# Side-chain replacements in a nanobody against a MarR-type protein

The nanobody covers a mixed surface of helices, loops and strands on its target, an HTH marR-type domain-containing protein from Actinomycetes. One part of this surface is an acidic helix end that runs into a short loop. Beside it, strands present both polar and hydrophobic side chains and lead into another helix.

Target sequence: MPLTARSDFAVLAALEEYGALSQADLGRRLGLDRNDVSGIVTRLQTGGHLDRQADPGDRRRNLVTINQAGRRYLEQIQRNADKAQAELLSSLDEDERRQLHALLVKVLEGHKPEPA

Starting nanobody sequence: QVQLQESGGGVVGPGGSLRLACAFSGRTSDIFVAAWFRQTPGEERDFVAAINWRTGRASYGDFVEGRFTITRDNAKNTVNLQMNFLKPEDTADYYCAADLYRTSGPNKWYWGQGTQVTVSS

In silico complex, binder last:
């Protein structure tokens, strides 16, 4: 999955879960600096995937929401990621994929970070 | 297409508490986000709090600093803002707002008429 698709996914998924977030809150929740968040939000807004809620014009504390085009894009990113994963794992049979998944879950359980 | 009516504003001393309520009527089945904003004369509106109507997840403006809590009651079509440890700088008109799901196009927000909160020293 391209880097832009991963950051787009993260932002849109957070907006779908929370409904509305400020750009500052997006940065904190996603561990992204201010310039990165601003760039991602601007790209997604230009692409028609999210809206800034300003009645009118307070850019400092922009509230951001996902729209329906953004939800469709979120779904497409997920479908593309699923296809890429299937292709990556194509040399493994179903039993081997289940074993790999179980091993990865076990590794992640041992390395979970503390909540911020 | 949706109407919003705020209530619960008033006068309170510093450190006090108030609970604002917003009642929704009309086409309420499509509400995506309910939110509170505030405004002082001559200033632009500030974001206070928002809640996803379906998931119940909430977010807050930085100045809230843990003092306010937004909650929703989908059965009564209301959203509430519990405001604790109020400061004089919290004095403002508080507006309820809603964003609705749309089939296409950008989101469109609907606004209430506001309720005054005054924190007097």
């Amino acid at each position: 999955m391209p880097l832009t698709a991963r950051s787009d996914f993260a932002v849109l998924a957070a907006l779908e879960e929370y409904g509305a977030l400020s750009q500052a809150d997006l940065g904190r929740r996603l561990g992204l600096d201010r310039n990165d968040v601003s760039g991602i939000v601007t790209r997604l807004q230009t692409g028609g995937h999210l809206d800034r809620q300003a009645d009118p014009g307070d850019r400092r504390r922009n509230l951001v929401t996902i729209n329906q085009a953004g939800r469709r894009y979120l779904e497409q990113i997920q479908r593309n990621a699923d296809k890429a994963q299937a292709e990556l794992l194509s040399s493994l049979d179903e039993d081997e994929r289940r074993q790999l998944h179980a091993l990865l879950v076990k590794v992640l359980e041992g390395h979970k970070p503390e909540p911020a | 297409q949706v109407q919003l009516q705020e209530s619960g504003g008033g006068v309170v001393g510093p450190g006090g508490s108030l609970r604002l309520a917003c009642a929704f009527s009309g086409r309420t089945s499509d509400i995506f986000v309910a939110a509170w904003f505030r405004q002082t004369p001559g200033e632009e509106r500030d974001f206070v709090a928002a809640i996803n109507w379906r998931t119940g997840r909430a977010s807050y403006g930085d100045f809230v600093e843990g003092r306010f809590t937004i909650t929703r009651d989908n059965a009564k079509n209301t959203v509430n803002l519990q405001m604790n440890f109020l400061k004089p700088e919290d004095t403002a008109d508080y507006y309820c707002a809603a964003d609705l799901y749309r089939t296409s196009g950008p989101n469109k927000w609907y606004w209430g008429q506001g309720t005054q909160v005054t924190v007097s020293s």

All structures here are predictions, and the binding outcomes are computed from them rather than measured. Each mutant is made from and compared with the baseline, the best design up to that point. Residues are numbered sequentially along each chain, not by an antibody scheme, and every replacement is in the nanobody.

## 1. N107H

Asn107 in CDR3 hydrogen-bonds to target Thr65 and the backbone of Ile66, while its own backbone bonds to target Asp51. With histidine here, predicted affinity falls sharply. The mutant has no reliable binding pose, possibly because the ring cannot reproduce the hydrogen-bond geometry of the smaller amide.

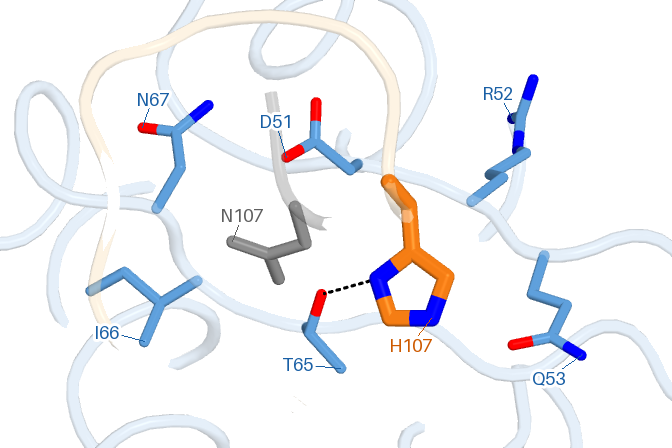
N107H near target Asp51, Thr65 and Ile66, with the old side chain in gray, the new one in orange and target residues in blue. Each close-up shows one of several predicted models, with close polar atoms joined by dashes; the description keeps to bonds found in a majority of the models.

## 2. N52V

In CDR2, Asn52 hydrogen-bonds to the backbone of target Glu16 and Glu17 and rests against Tyr18 and Gly19. The valine mutant is predicted to bind far worse, and its placement is uncertain. Valine is similar in size but has no polar group, so it probably leaves the backbone at this helix end without a partner.

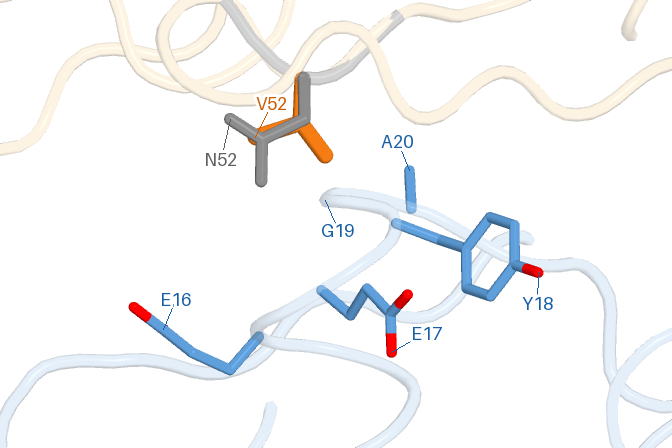
N52V, overlaid on the baseline pose, with target Glu16 through Ala20.

## 3. N52Y

Tyrosine now replaces the same Asn52, whose amide reaches the target backbone at Glu16 and Glu17. The predicted effect is strongly negative, with no dependable pose. Tyrosine can donate a hydrogen bond, but from much farther out. Together with valine, it suggests that the site needs a group both short and polar.

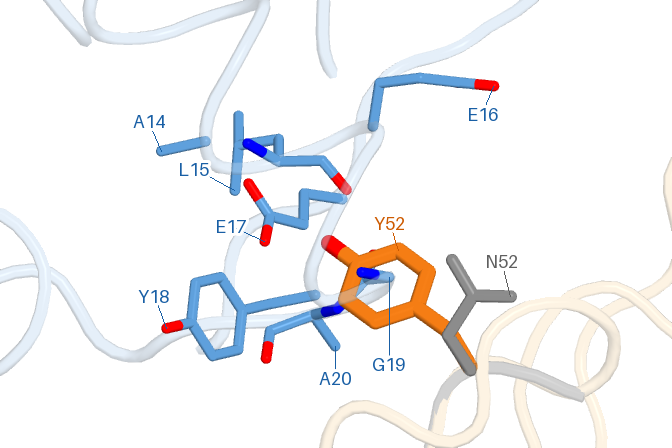
N52Y, overlaid on the baseline pose, with target Ala14 through Ala20.

## 4. R102T

Arg102 in CDR3 only grazes target Gln68. With threonine in its place, the nanobody is expected to be a much weaker binder and cannot be positioned with confidence. So slight a contact does not explain so large a loss.

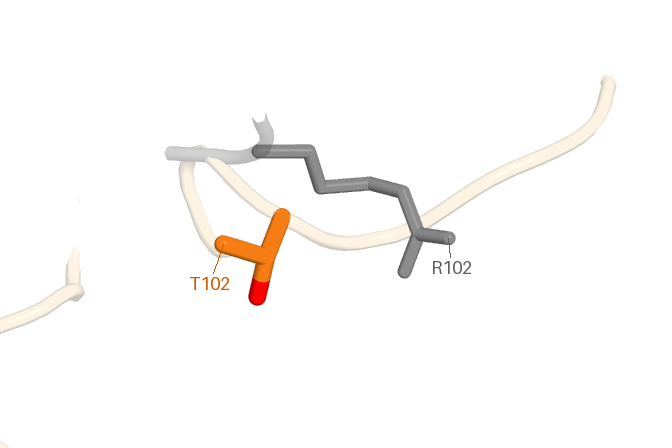
R102T, overlaid on the baseline pose, with no target residue near enough to draw.

## 5. V33H

Val33 in CDR1 lies against Gly19 and Ala20 of the target loop. Replacing it with histidine makes predicted affinity fall steeply, and no clear pose emerges. These small target residues offer a shallow surface that may suit an aliphatic side chain better than a polar ring.

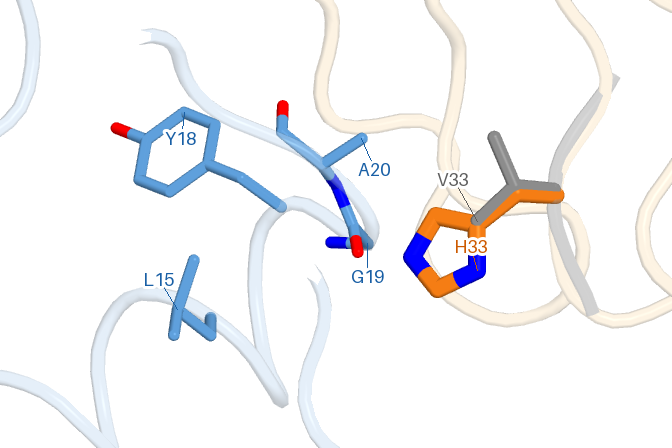
V33H, overlaid on the baseline pose, with target Leu15, Tyr18, Gly19 and Ala20.

## 6. G105Q

Gly105 in CDR3 makes marginal contact with target Asn67. The glutamine mutant is predicted to bind better and becomes the baseline.

Gln105 itself has no consistent target contact. Elsewhere, nanobody Trp109 gains contact with target Thr65, nanobody Asn107 loses its hydrogen bonds to target Asp51 and Ile66, and nanobody Trp111 leaves target Asp55. These shifts do not readily explain the gain, although replacing a flexible glycine may favor a useful loop shape.

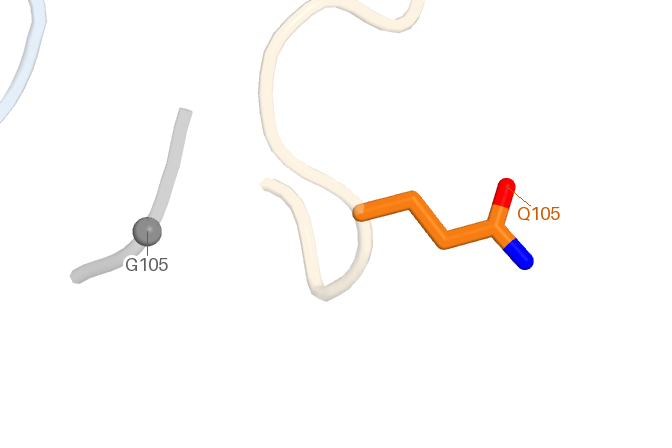
G105Q, with the earlier nanobody overlaid on the mutant's pose and no target residue near enough to draw.

## 7. V33N

Asparagine replaces Val33, which touches target Gly19 in the G105Q baseline. The predicted effect is large and negative, and the binding pose is unresolved. Because asparagine is close to valine in size, polarity is a likelier cause than bulk for the losses with both asparagine and histidine.

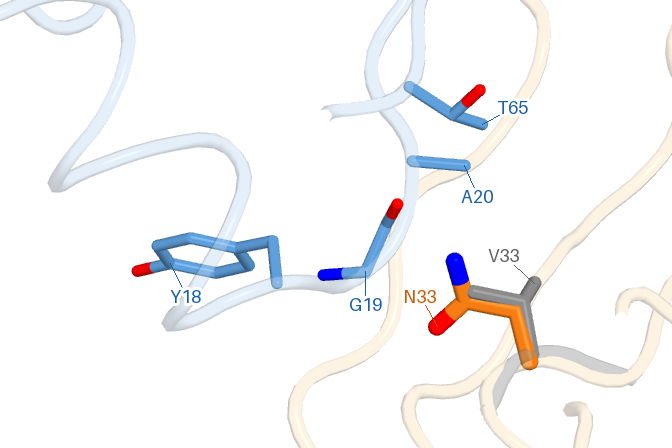
V33N, overlaid on the baseline pose, with target Tyr18, Gly19, Ala20 and Thr65.

## 8. N107R

Asn107, which now rests against target Asp51, is changed to arginine. This mutant is predicted to bind much worse. Arg107 still touches Asp51 but forms no salt bridge, and nanobody Trp109 loses its contact with target Thr65. A complementary charge is apparently not enough when the side chain is a poor fit against the strands.

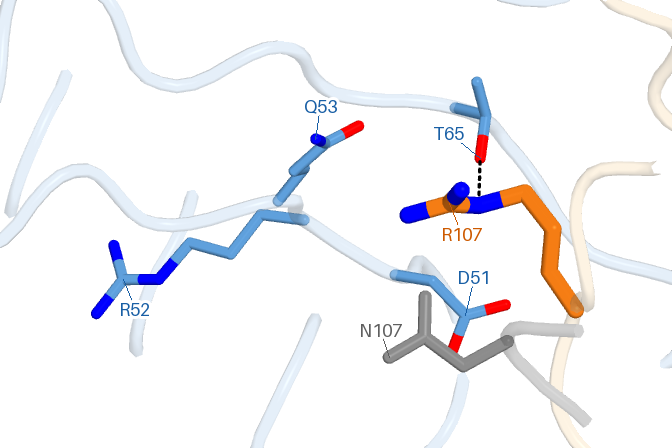
N107R beside target Asp51, Arg52, Gln53 and Thr65.

## 9. R57E

Arg57 in CDR2 lies along target Glu17 and Tyr18 and forms a salt bridge with Glu17. When glutamate reverses its charge, predicted affinity falls. Glu57 keeps contact with both target residues but places a negative charge next to Glu17. Since the packing survives, the exchange of attraction for repulsion is the likely cause.

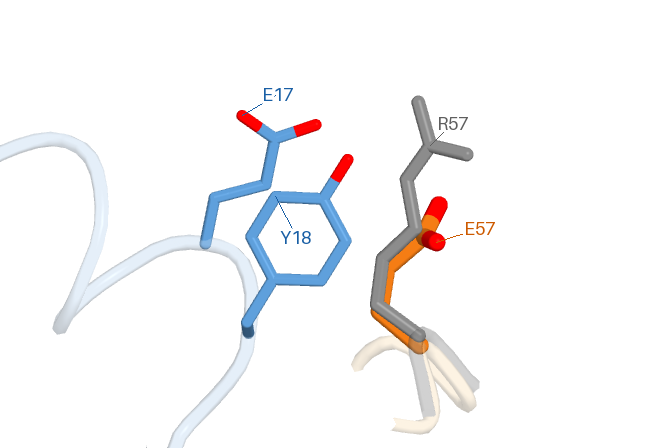
R57E beside target Glu17 and Tyr18.

## 10. T55S

Thr55 in CDR2 hydrogen-bonds to the backbone of target Glu17. The serine mutant is expected to be a far weaker binder, and it has no well-defined pose. Serine retains the hydroxyl, so the missing methyl group may matter for orienting that hydroxyl or shaping the loop.

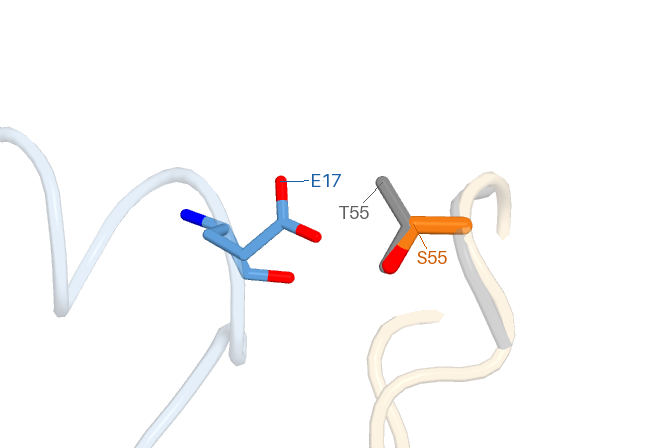
T55S, overlaid on the baseline pose, with target Glu17.

## 11. Y101F

Tyr101 in CDR3 leans on target Arg71, and phenylalanine removes only its hydroxyl. Predicted affinity falls a long way, leaving no trustworthy pose. The hydroxyl may help the ring pair with arginine, but Tyr101 shows no hydrogen bond to the target that would account for the loss.

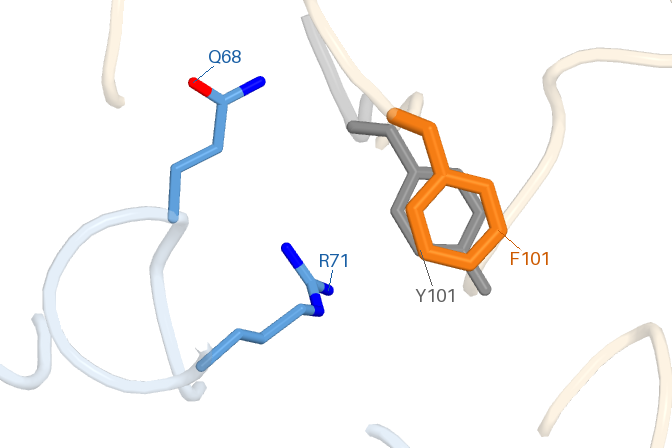
Y101F beside target Gln68 and Arg71.

## 12. T103V

Thr103 in CDR3 has no persistent contact with the target. Valine, nearly the same shape but nonpolar, has a strongly negative predicted effect, and the complex becomes uncertain. Target contacts offer no explanation, though the hydroxyl might support CDR3 from within.

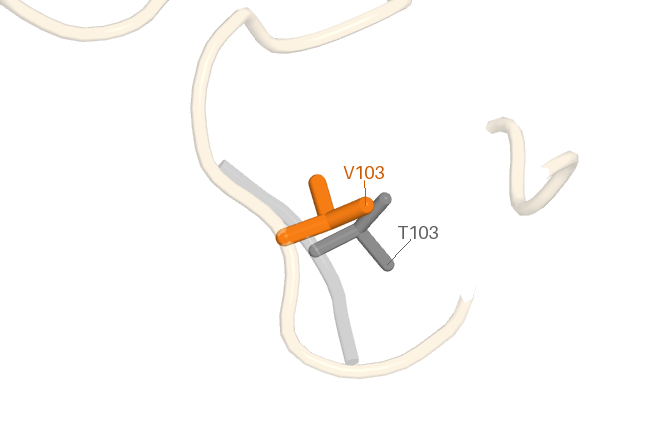
T103V, with no target residue near enough to draw.

## 13. F32S

Phe32 in CDR1 spans target Glu16, Gly19, Ile66 and Arg71. With serine here, the nanobody is predicted to bind far worse and finds no convincing pose. The ring probably ties the acidic helix end and the neighboring strand into one contact surface, which a small polar side chain cannot cover.

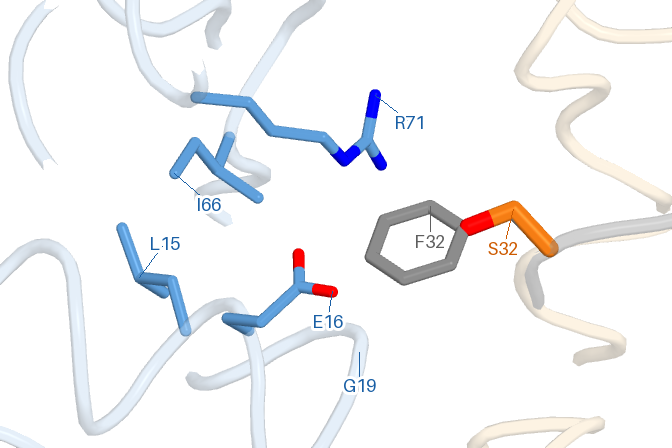
F32S, overlaid on the baseline pose, with target Glu16, Gly19, Ile66 and Arg71.

## 14. N107G

Glycine removes the side chain of Asn107, which sits against target Asp51. Predicted affinity falls greatly, and the mutant cannot be reliably placed. Histidine, arginine and glycine all fare badly here, suggesting that the strands need the particular reach and polarity of asparagine.

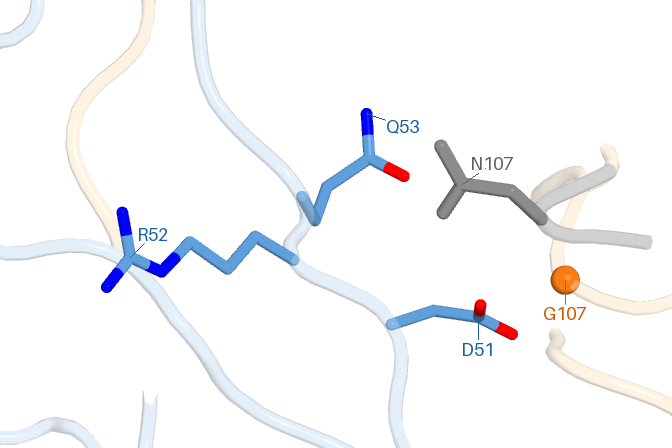
N107G, overlaid on the baseline pose, with target Asp51, Arg52 and Gln53.

## 15. D99I

Asp99 in CDR3 only brushes target Thr65. With isoleucine, the predicted effect is positive, and D99I joins G105Q in the baseline.

Ile99 packs against target Thr65, which nanobody Trp109 no longer touches. Nanobody Gln105 now contacts target Asn67 and hydrogen-bonds to the backbone of Ala69, while nanobody Asn52 gains packing against target Glu17. A branched hydrocarbon plausibly suits the methyl group of threonine and is easier to bury than a carboxylate. The contacts gained elsewhere may also contribute.

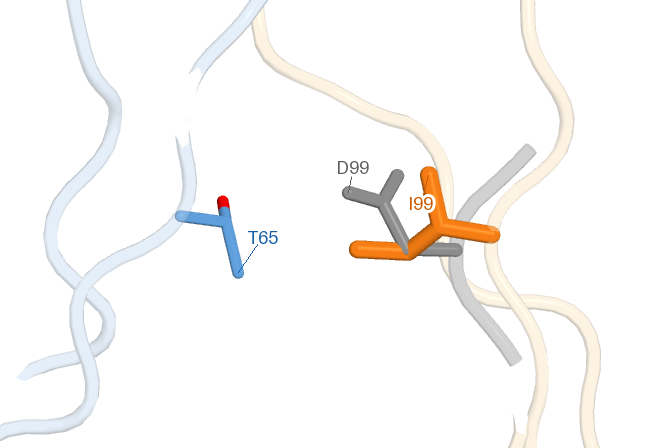
D99I beside target Thr65.

## 16. Q105H

Histidine replaces Gln105, which touches target Asn67 and Ala69 and bonds to the Ala69 backbone. Predicted affinity is about unchanged, and the baseline keeps glutamine. His105 only skims target Gly48 and Asn67. The glutamine hydrogen bond therefore seems dispensable, consistent with the earlier gain arising from the removal of glycine.

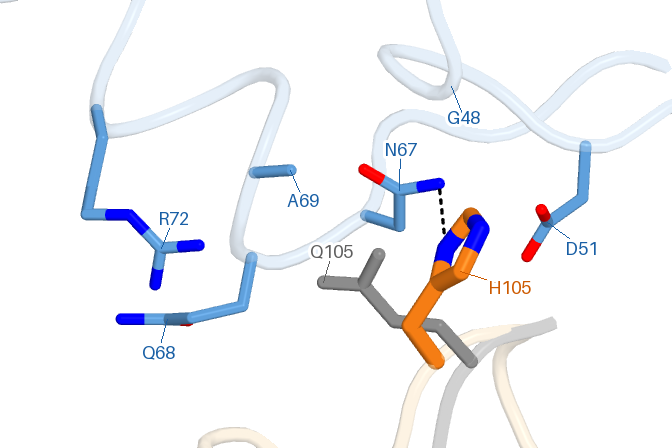
Q105H beside target Gly48, Asn67 and Ala69.

## 17. I51M

Ile51 in CDR2 has only a glancing contact with target Tyr18. The methionine mutant is predicted to bind about as well and is not carried forward. Met51 is equally peripheral, which may explain the tolerance. Nanobody Asn52 gains a backbone-to-backbone hydrogen bond with target Tyr18, without evident benefit.

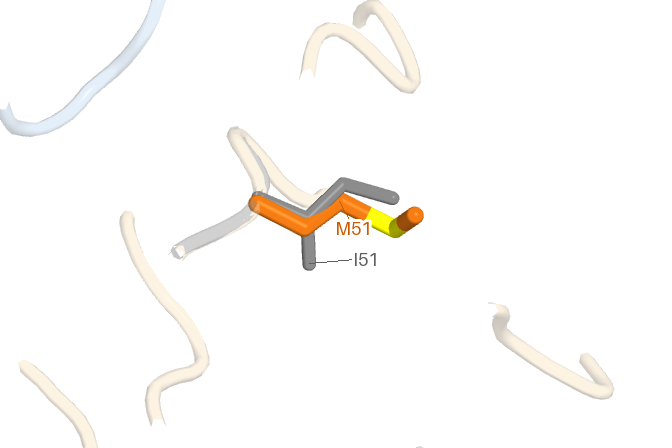
I51M, with no target residue near enough to draw.

## 18. V33L

Val33, in contact with target Gly19, is lengthened to leucine. The predicted effect is roughly neutral, so valine stays. Leu33 reaches target Gly19 and Ala20, but nanobody Phe32 loses contact with target Glu16, as does nanobody Pro106 with target Asp51. Leucine is tolerated where histidine and asparagine were not in earlier baselines, which points to a need for aliphatic character more than exact size.

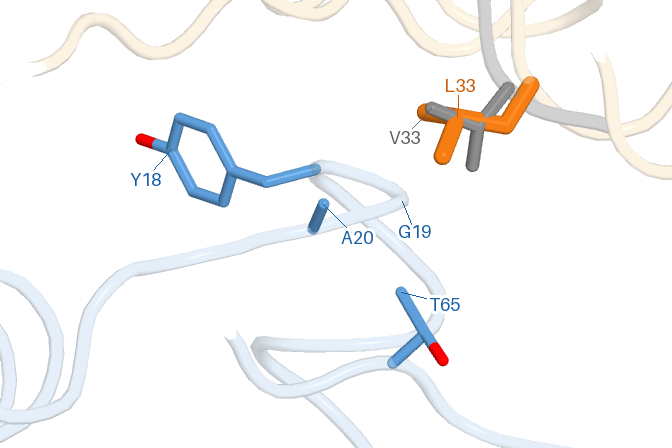
V33L beside target Tyr18, Gly19, Ala20 and Thr65.

## The best design and what the target favors

The best design carries G105Q and D99I. It is expected to be a much stronger binder than the starting nanobody, although confidence in its modelled interface is only moderate.

Final sequence: QVQLQESGGGVVGPGGSLRLACAFSGRTSDIFVAAWFRQTPGEERDFVAAINWRTGRASYGDFVEGRFTITRDNAKNTVNLQMNFLKPEDTADYYCAAILYRTSQPNKWYWGQGTQVTVSS

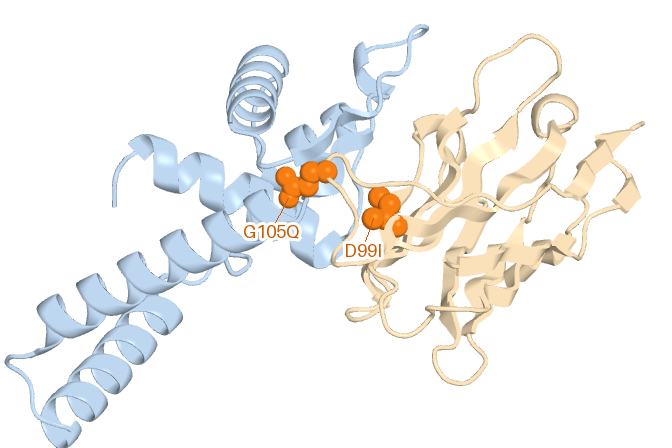
The whole final complex, with the target in pale blue, the nanobody in pale orange and the G105Q and D99I side chains as orange spheres.

At the target's acidic helix end, the predictions favor compact hydrogen-bonding side chains, nanobody Asn52 and Thr55, against the backbone, and a positive Arg57 opposite target Glu17. Around target Gly19 they favor nonpolar cover from nanobody Phe32 and either valine or leucine at position 33.

On the strands, the preferred nanobody residues are a hydrophobic Ile99 against target Thr65 and a short polar Asn107, which in the final model hydrogen-bonds to target Asp51, Thr65 and the Ile66 backbone. Nanobody Phe37, Phe47 and Trp109 cover target Leu63, but their importance is untested. Toward the following helix, nanobody Tyr101 is favored against target Arg71, and glutamine or histidine serves at position 105.

The predictions argue against a negative charge at nanobody position 57, polar residues at 32 or 33, and substitutes for Asn52 or Asn107 that alter reach or polarity. They also favor keeping nanobody Thr55, Tyr101, Arg102 and Thr103, where even a conservative replacement, or one with little target contact at stake, carries a large predicted cost.